Designing a nanobody against a plasmid stabilization protein

The target is a plasmid stabilization protein from Actinomycetes, possibly a single domain of the full protein.

Target sequence: MTYKVEIARRAAKVVTSLDKPVRRRVLAAIEALADDPRPPGCKKLAGADNAWRVRAAKDYRIVYEIHDQVLLVTVIDVGHRREIYR

The site combines a strand (Lys4, Val5, Glu6 and Ile7) with helical surface (Arg9, Ala12, Val15, Thr16, Arg23, Leu27, Ile30 and Glu31). All structures and binding effects described here are computational predictions, and none is an experimental finding.

Starting nanobody: QVQLQESGGGLVQAGGSLRLSCAASERTSSIATMGWFRQGPGKEREFAAAIRWSDGDTYYADSVKGRFTISRDNDKNTVYLQMNSLKPDDTAVYYCAALKTRVYFDYDIKELYDYWGQGTQVTVSS

The nanobody has 126 residues, numbered sequentially rather than by an antibody scheme, and it meets the target through its CDR3 loop. Its Val103 and Tyr104 lie along the target's strand, while its Thr101 hydrogen-bonds to target Glu31. Further along the loop, Asp106, Asp108 and Ile109 gather around target Arg9, and Glu111 and Leu112 rest against target Thr16.

Each mutant is built on and compared with the baseline, the best design so far. Replacements are always in the nanobody.

Mutant 1. Tyr104Trp ranks lower than the baseline. The tyrosine lies against target Lys4, Val5 and Glu6, and its backbone hydrogen-bonds to the backbone of Val5 and Ile7, as neighboring strands do in a sheet. Tryptophan preserves those bonds but loses the packing against Val5, suggesting that the larger ring fits the strand less well.

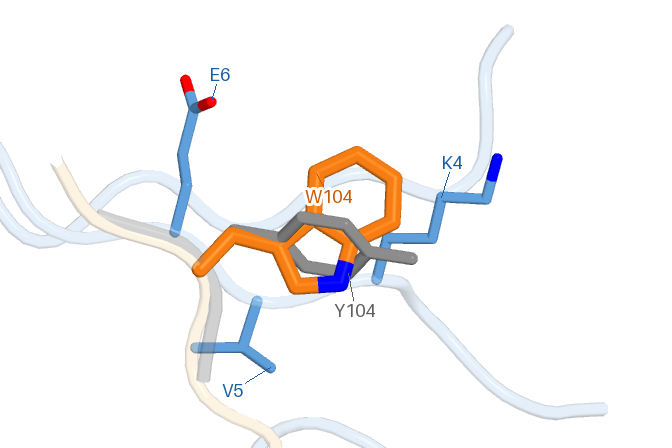
Tyr104Trp beside target Lys4, Val5 and Glu6, with the old side chain in gray, the new one in orange and target residues in blue. Throughout, dashed lines are the polar contacts of just the one model drawn; some don't hold up in repeat predictions, and the text doesn't count them.

Mutant 2. Tyr104Asn is predicted to bind far more weakly. The model no longer places the nanobody reliably, so the new contacts are unknown. A short, polar asparagine probably cannot cover the target's strand as tyrosine does, and it is also less inclined to adopt an extended backbone.

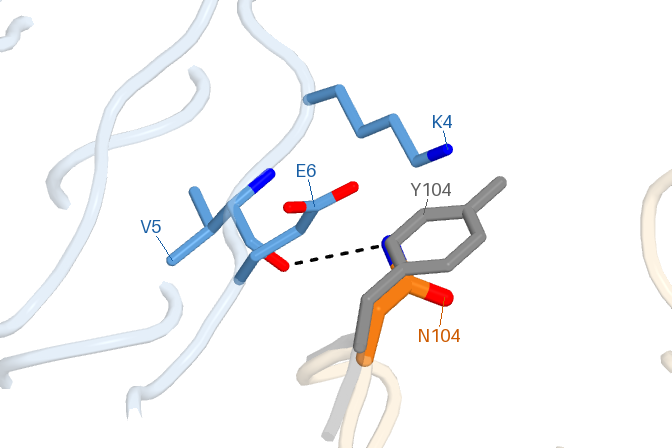
Tyr104Asn with target Lys4, Val5 and Glu6.

Mutant 3. For Leu112Phe, the predicted effect is strongly negative. Leucine touches target Thr16, whereas phenylalanine also reaches Ala12, Val15 and Leu27. The added contacts do not explain the loss, although fitting the rigid ring may strain the loop. Touching more of the target does not necessarily improve a design.

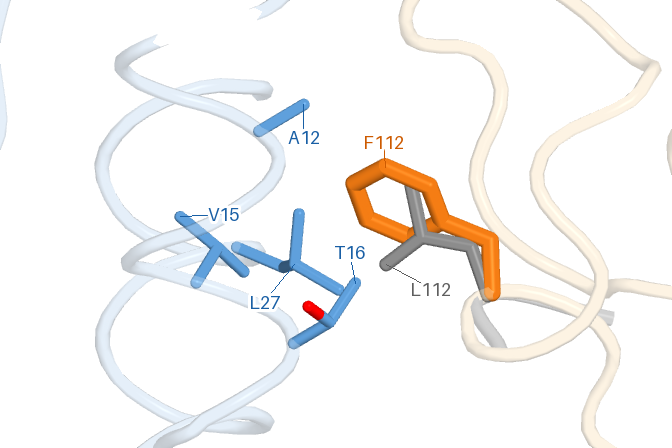
Leu112Phe among target Ala12, Val15, Thr16 and Leu27.

Mutant 4. Ile109Thr is expected to reduce affinity sharply. Isoleucine leans against target Arg9, whose long side chain offers a nonpolar stem as well as a charged tip. The mutant has no dependable binding geometry. Threonine is also branched but is smaller and more polar, so the hydrophobic bulk probably matters.

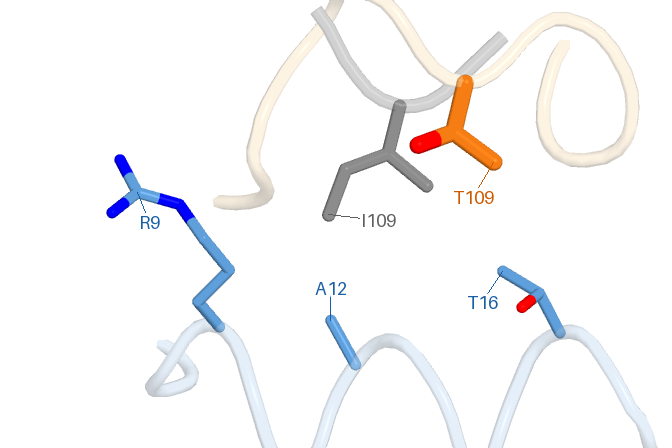
Ile109Thr near target Arg9, Ala12 and Thr16.

Mutant 5. Lys100Ala together with Tyr104Leu ranks lower. Neither lysine nor alanine at position 100 makes lasting contact with the target. Leu104 retains the backbone bonds and the packing against target Val5 and Glu6, but no longer reaches Lys4. That lost contact is a plausible cause, though the two replacements cannot be judged separately.

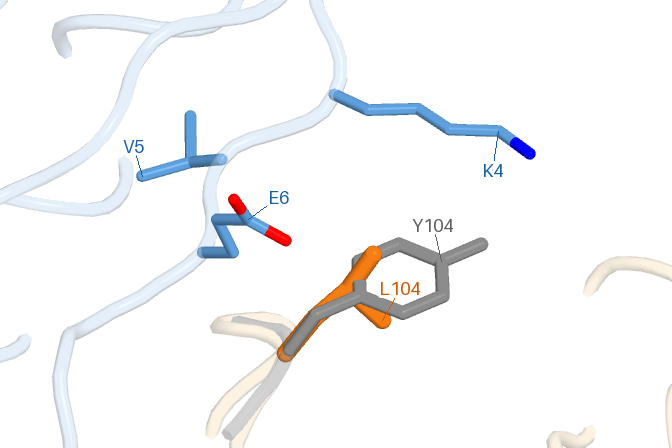
Tyr104Leu with target Lys4, Val5 and Glu6.

Mutant 6. Tyr104Glu with Asp106Tyr is predicted to diminish binding greatly. The modelled complex becomes uncertain. One replacement puts a negative charge near target Glu6 in place of the aromatic ring, and the other removes an acid that forms a salt bridge with target Arg9. Either or both could be responsible.

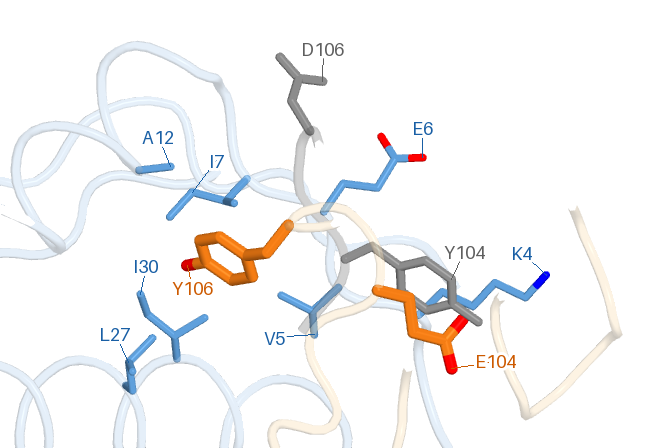
Tyr104Glu and Asp106Tyr with target Lys4, Val5, Glu6, Ile7, Ala12, Leu27 and Ile30.

Mutant 7. Val103Tyr ranks far lower. Valine nestles between the target's strand and a helix, touching Val5, Glu6, Ile7, Ile30 and Glu31. With tyrosine, no convincing bound arrangement emerges. The likely difficulty is that a long ring with a polar tip does not fit this confined, partly hydrophobic pocket.

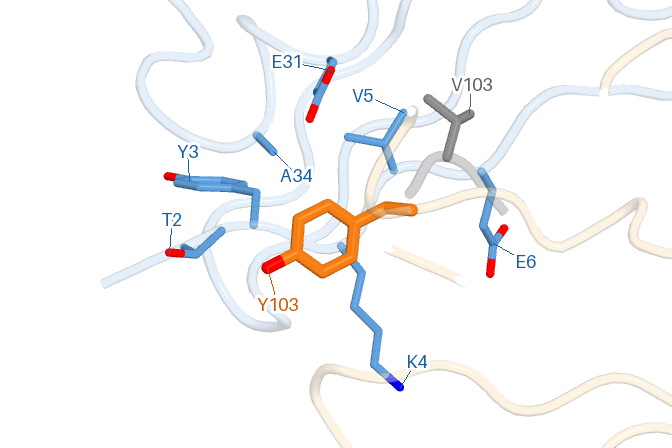
Val103Tyr with the target's strand from Thr2 to Glu6, plus Glu31 and Ala34.

Mutant 8. Leu112Gly has a large negative predicted effect. Glycine removes the side chain that meets target Thr16, and the nanobody's placement becomes unreliable. Lost packing and a more flexible backbone may both contribute. Since phenylalanine also fares badly, this position seems to need a side chain of about leucine's size.

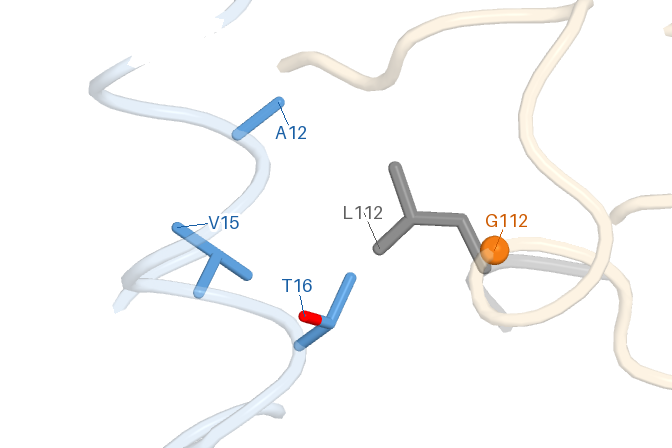
Leu112Gly laid onto the baseline's pose, with target Ala12, Val15 and Thr16.

Mutant 9. Thr101Arg combined with Asp108Ser is predicted to bind much more weakly. The baseline has a hydrogen bond from Thr101 to target Glu31 and a salt bridge from Asp108 to target Arg9, while the mutant yields no trustworthy complex. Arginine could in principle pair with Glu31, but serine cannot supply aspartate's charge. Their separate effects are unknown.

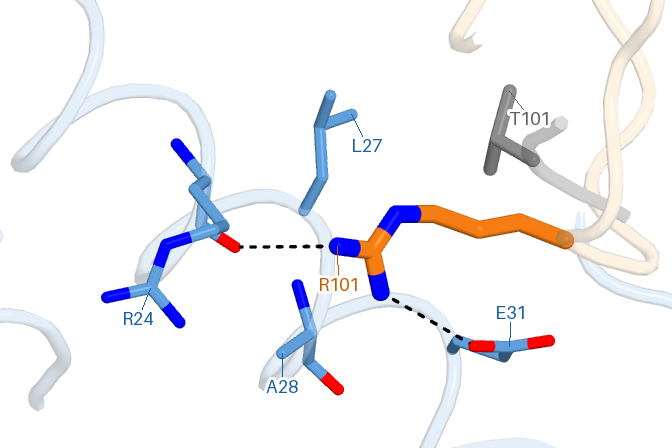
Thr101Arg near target Arg24, Leu27, Ala28 and Glu31.

Mutant 10. Tyr104Leu with Asp108Trp is expected to reduce affinity severely. The model cannot settle on how the proteins meet. Leu104 still allowed a defined complex in mutant 5, so suspicion falls on the tryptophan, which replaces an acidic partner of target Arg9 with a bulky neutral ring. The comparison is imperfect because mutant 5 also changes position 100.

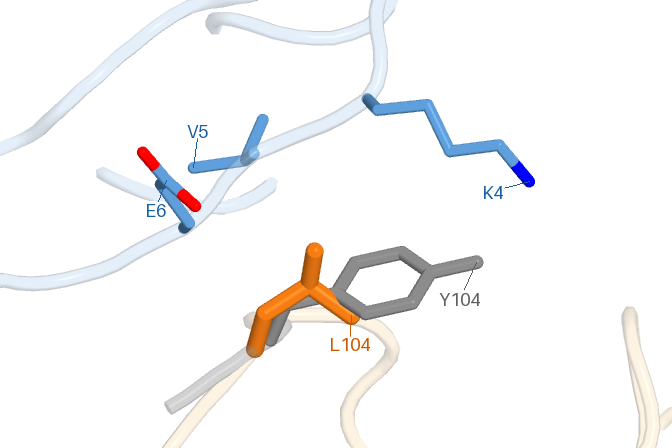
Tyr104Leu alongside target Lys4, Val5 and Glu6.

Mutant 11. Tyr104Ile paired with Asp108Trp ranks far below the baseline. The binding geometry is again in doubt. Isoleucine generally suits strands, but this mutant lacks both the ring that covers target Lys4 and the Asp108 salt bridge to target Arg9. The loss cannot be assigned to just one of them.

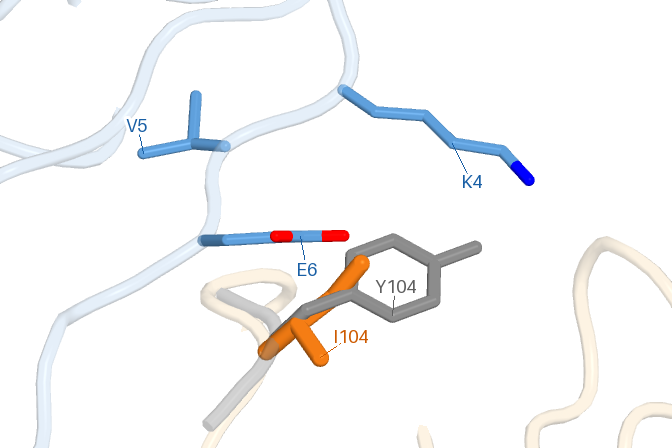
Tyr104Ile alongside target Lys4, Val5 and Glu6.

Mutant 12. Asp108Glu is predicted to diminish binding sharply. Glutamate keeps the charge that attracts target Arg9 and adds only a methylene group, yet the complex can no longer be modelled with assurance. Charge alone is evidently insufficient. Aspartate's shorter reach may position the salt bridge or help hold the loop's shape.

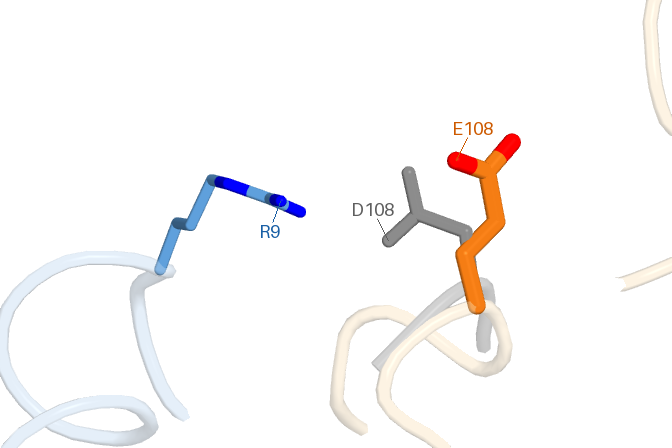
Asp108Glu and target Arg9.

Mutant 13. With Asp108Thr, the predicted effect is strongly negative. The salt bridge to target Arg9 disappears, and threonine makes no persistent contact in its place. Glutamate has the charge but is longer, while threonine is short but neutral, which suggests that position 108 needs both aspartate's length and its charge.

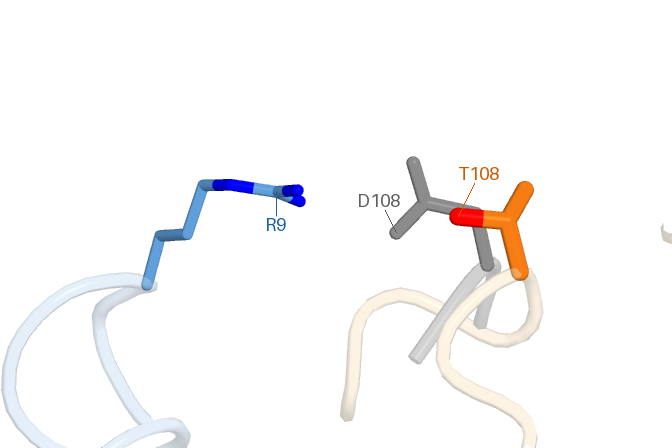
Asp108Thr and target Arg9.

Mutant 14. Val103Phe ranks much lower. As with tyrosine, the fit of valine against target Ile7 and Ile30 gives way to a poorly determined complex. Phenylalanine has no hydroxyl, so the size and shape of the ring are a likelier problem than polarity for both aromatic residues.

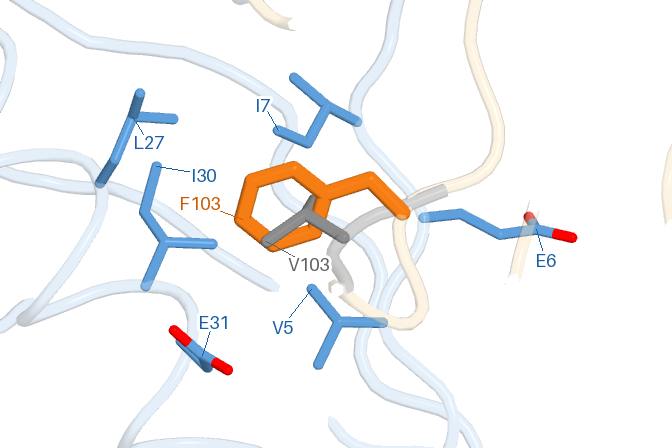
Val103Phe among target Val5, Glu6, Ile7, Leu27, Ile30 and Glu31.

Mutant 15. Arg102Ile is expected to cause a large drop in affinity. Arginine only grazes target Val5 and Glu31, yet without it the model finds no reliable docking. Such light contact does not explain the result. Arginine may support the loop's conformation or provide a general attraction to nearby acidic residues.

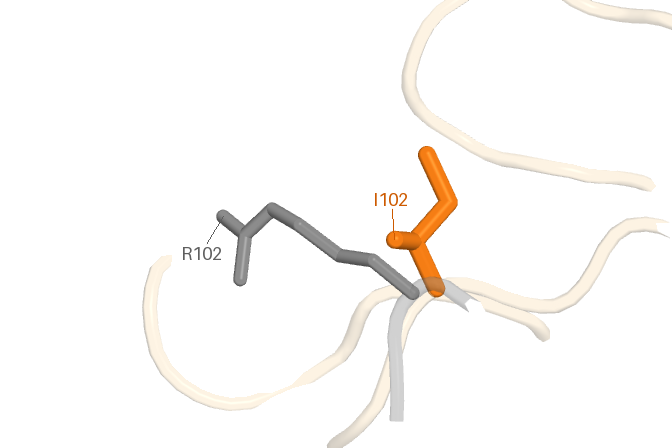
Arg102Ile laid onto the baseline's pose, with no target residue close enough to be drawn.

Mutant 16. Ser54Asn together with Val103Ile is predicted to bind more tightly. Position 54, in CDR2, has no sustained target contact before or after. Ile103 touches the same target residues as valine, namely Val5, Glu6, Ile7, Ile30 and Glu31. Its extra carbon may fill the pocket better without the bulk of a ring, though neither replacement is tested alone. Both enter the baseline.

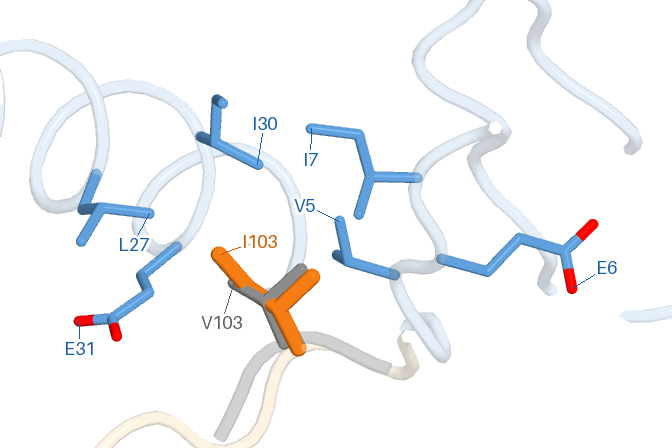
Val103Ile among target Val5, Glu6, Ile7, Leu27, Ile30 and Glu31.

Mutant 17. Lys100Ser is predicted to boost binding over the new baseline. Neither side chain engages the target steadily, but nearby Arg102 gains a hydrogen bond to target Glu31 that involves backbone. The benefit therefore seems indirect, perhaps because a small residue lets the loop settle differently. Ser100 is carried forward.

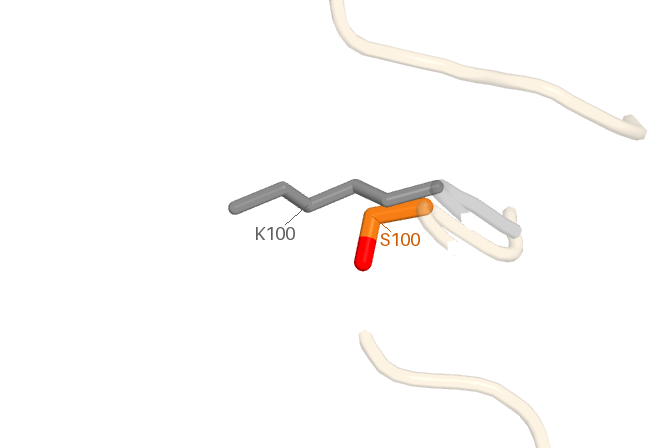
Lys100Ser, with no target residue close enough to be drawn.

Mutant 18. Leu99Thr ranks higher. Position 99, at the start of CDR3, makes no regular contact with the target in either form. Elsewhere, Arg102 loses its bond to target Glu31, and the nanobody's Phe105 stops touching target Ile7 and Ala12. These losses do not account for the improvement, which may come from better support at the base of the loop. Thr99 joins the baseline.

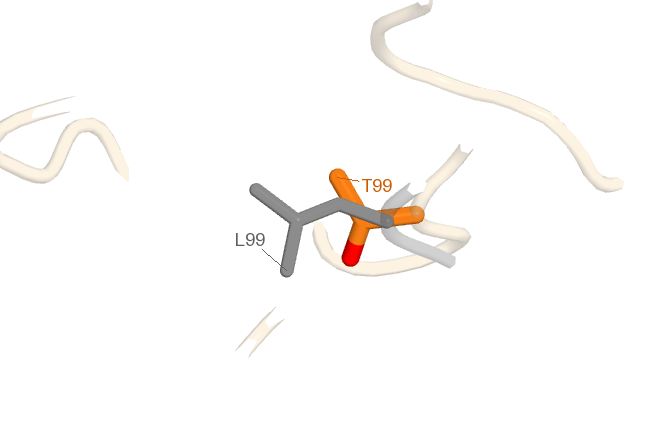
Leu99Thr, with no target residue close enough to be drawn.

The best design overall is mutant 18, carrying Ser54Asn, Leu99Thr, Lys100Ser and Val103Ile. It ranks far higher than the starting nanobody, and its interface is predicted with confidence.

Final nanobody: QVQLQESGGGLVQAGGSLRLSCAASERTSSIATMGWFRQGPGKEREFAAAIRWNDGDTYYADSVKGRFTISRDNDKNTVYLQMNSLKPDDTAVYYCAATSTRIYFDYDIKELYDYWGQGTQVTVSS

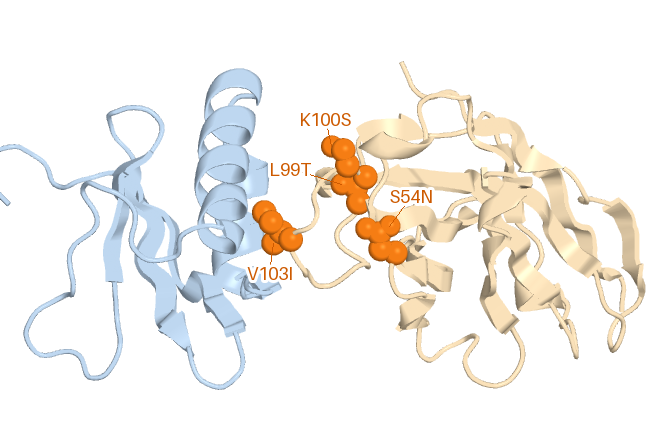
The whole final complex, with the target in pale blue, the nanobody in pale orange and the side chains that differ from the start as orange spheres.

The predictions favor a CDR3 that pairs with the target's strand and fits closely against the neighboring helices. At nanobody position 104, tyrosine is preferred, covering target Lys4, Val5 and Glu6 while its backbone bonds to Val5 and Ile7. Position 103 suits a branched aliphatic side chain, which in the final design is isoleucine against target Glu6, Ile7, Ile30 and Glu31. Thr101 keeps its hydrogen bond to target Glu31, and Arg102 is worth retaining despite its light contact.

Around target Arg9, the favored arrangement is salt bridges from Asp106 and Asp108, with hydrophobic support from Ile109. The evidence for aspartate is strongest at 108, since 106 is never changed alone. Leu112 and Glu111 cover target Thr16, and Glu111 also makes a hydrogen bond involving backbone with target Arg23.

The models argue against aromatic rings at 103 or 112, glycine at 112, threonine at 109, and the substitutes tried for Tyr104 and Asp108, even the conservative ones. Beyond the direct contacts, they favor small polar residues at 99 and 100, which probably help by shaping the loop that meets the target.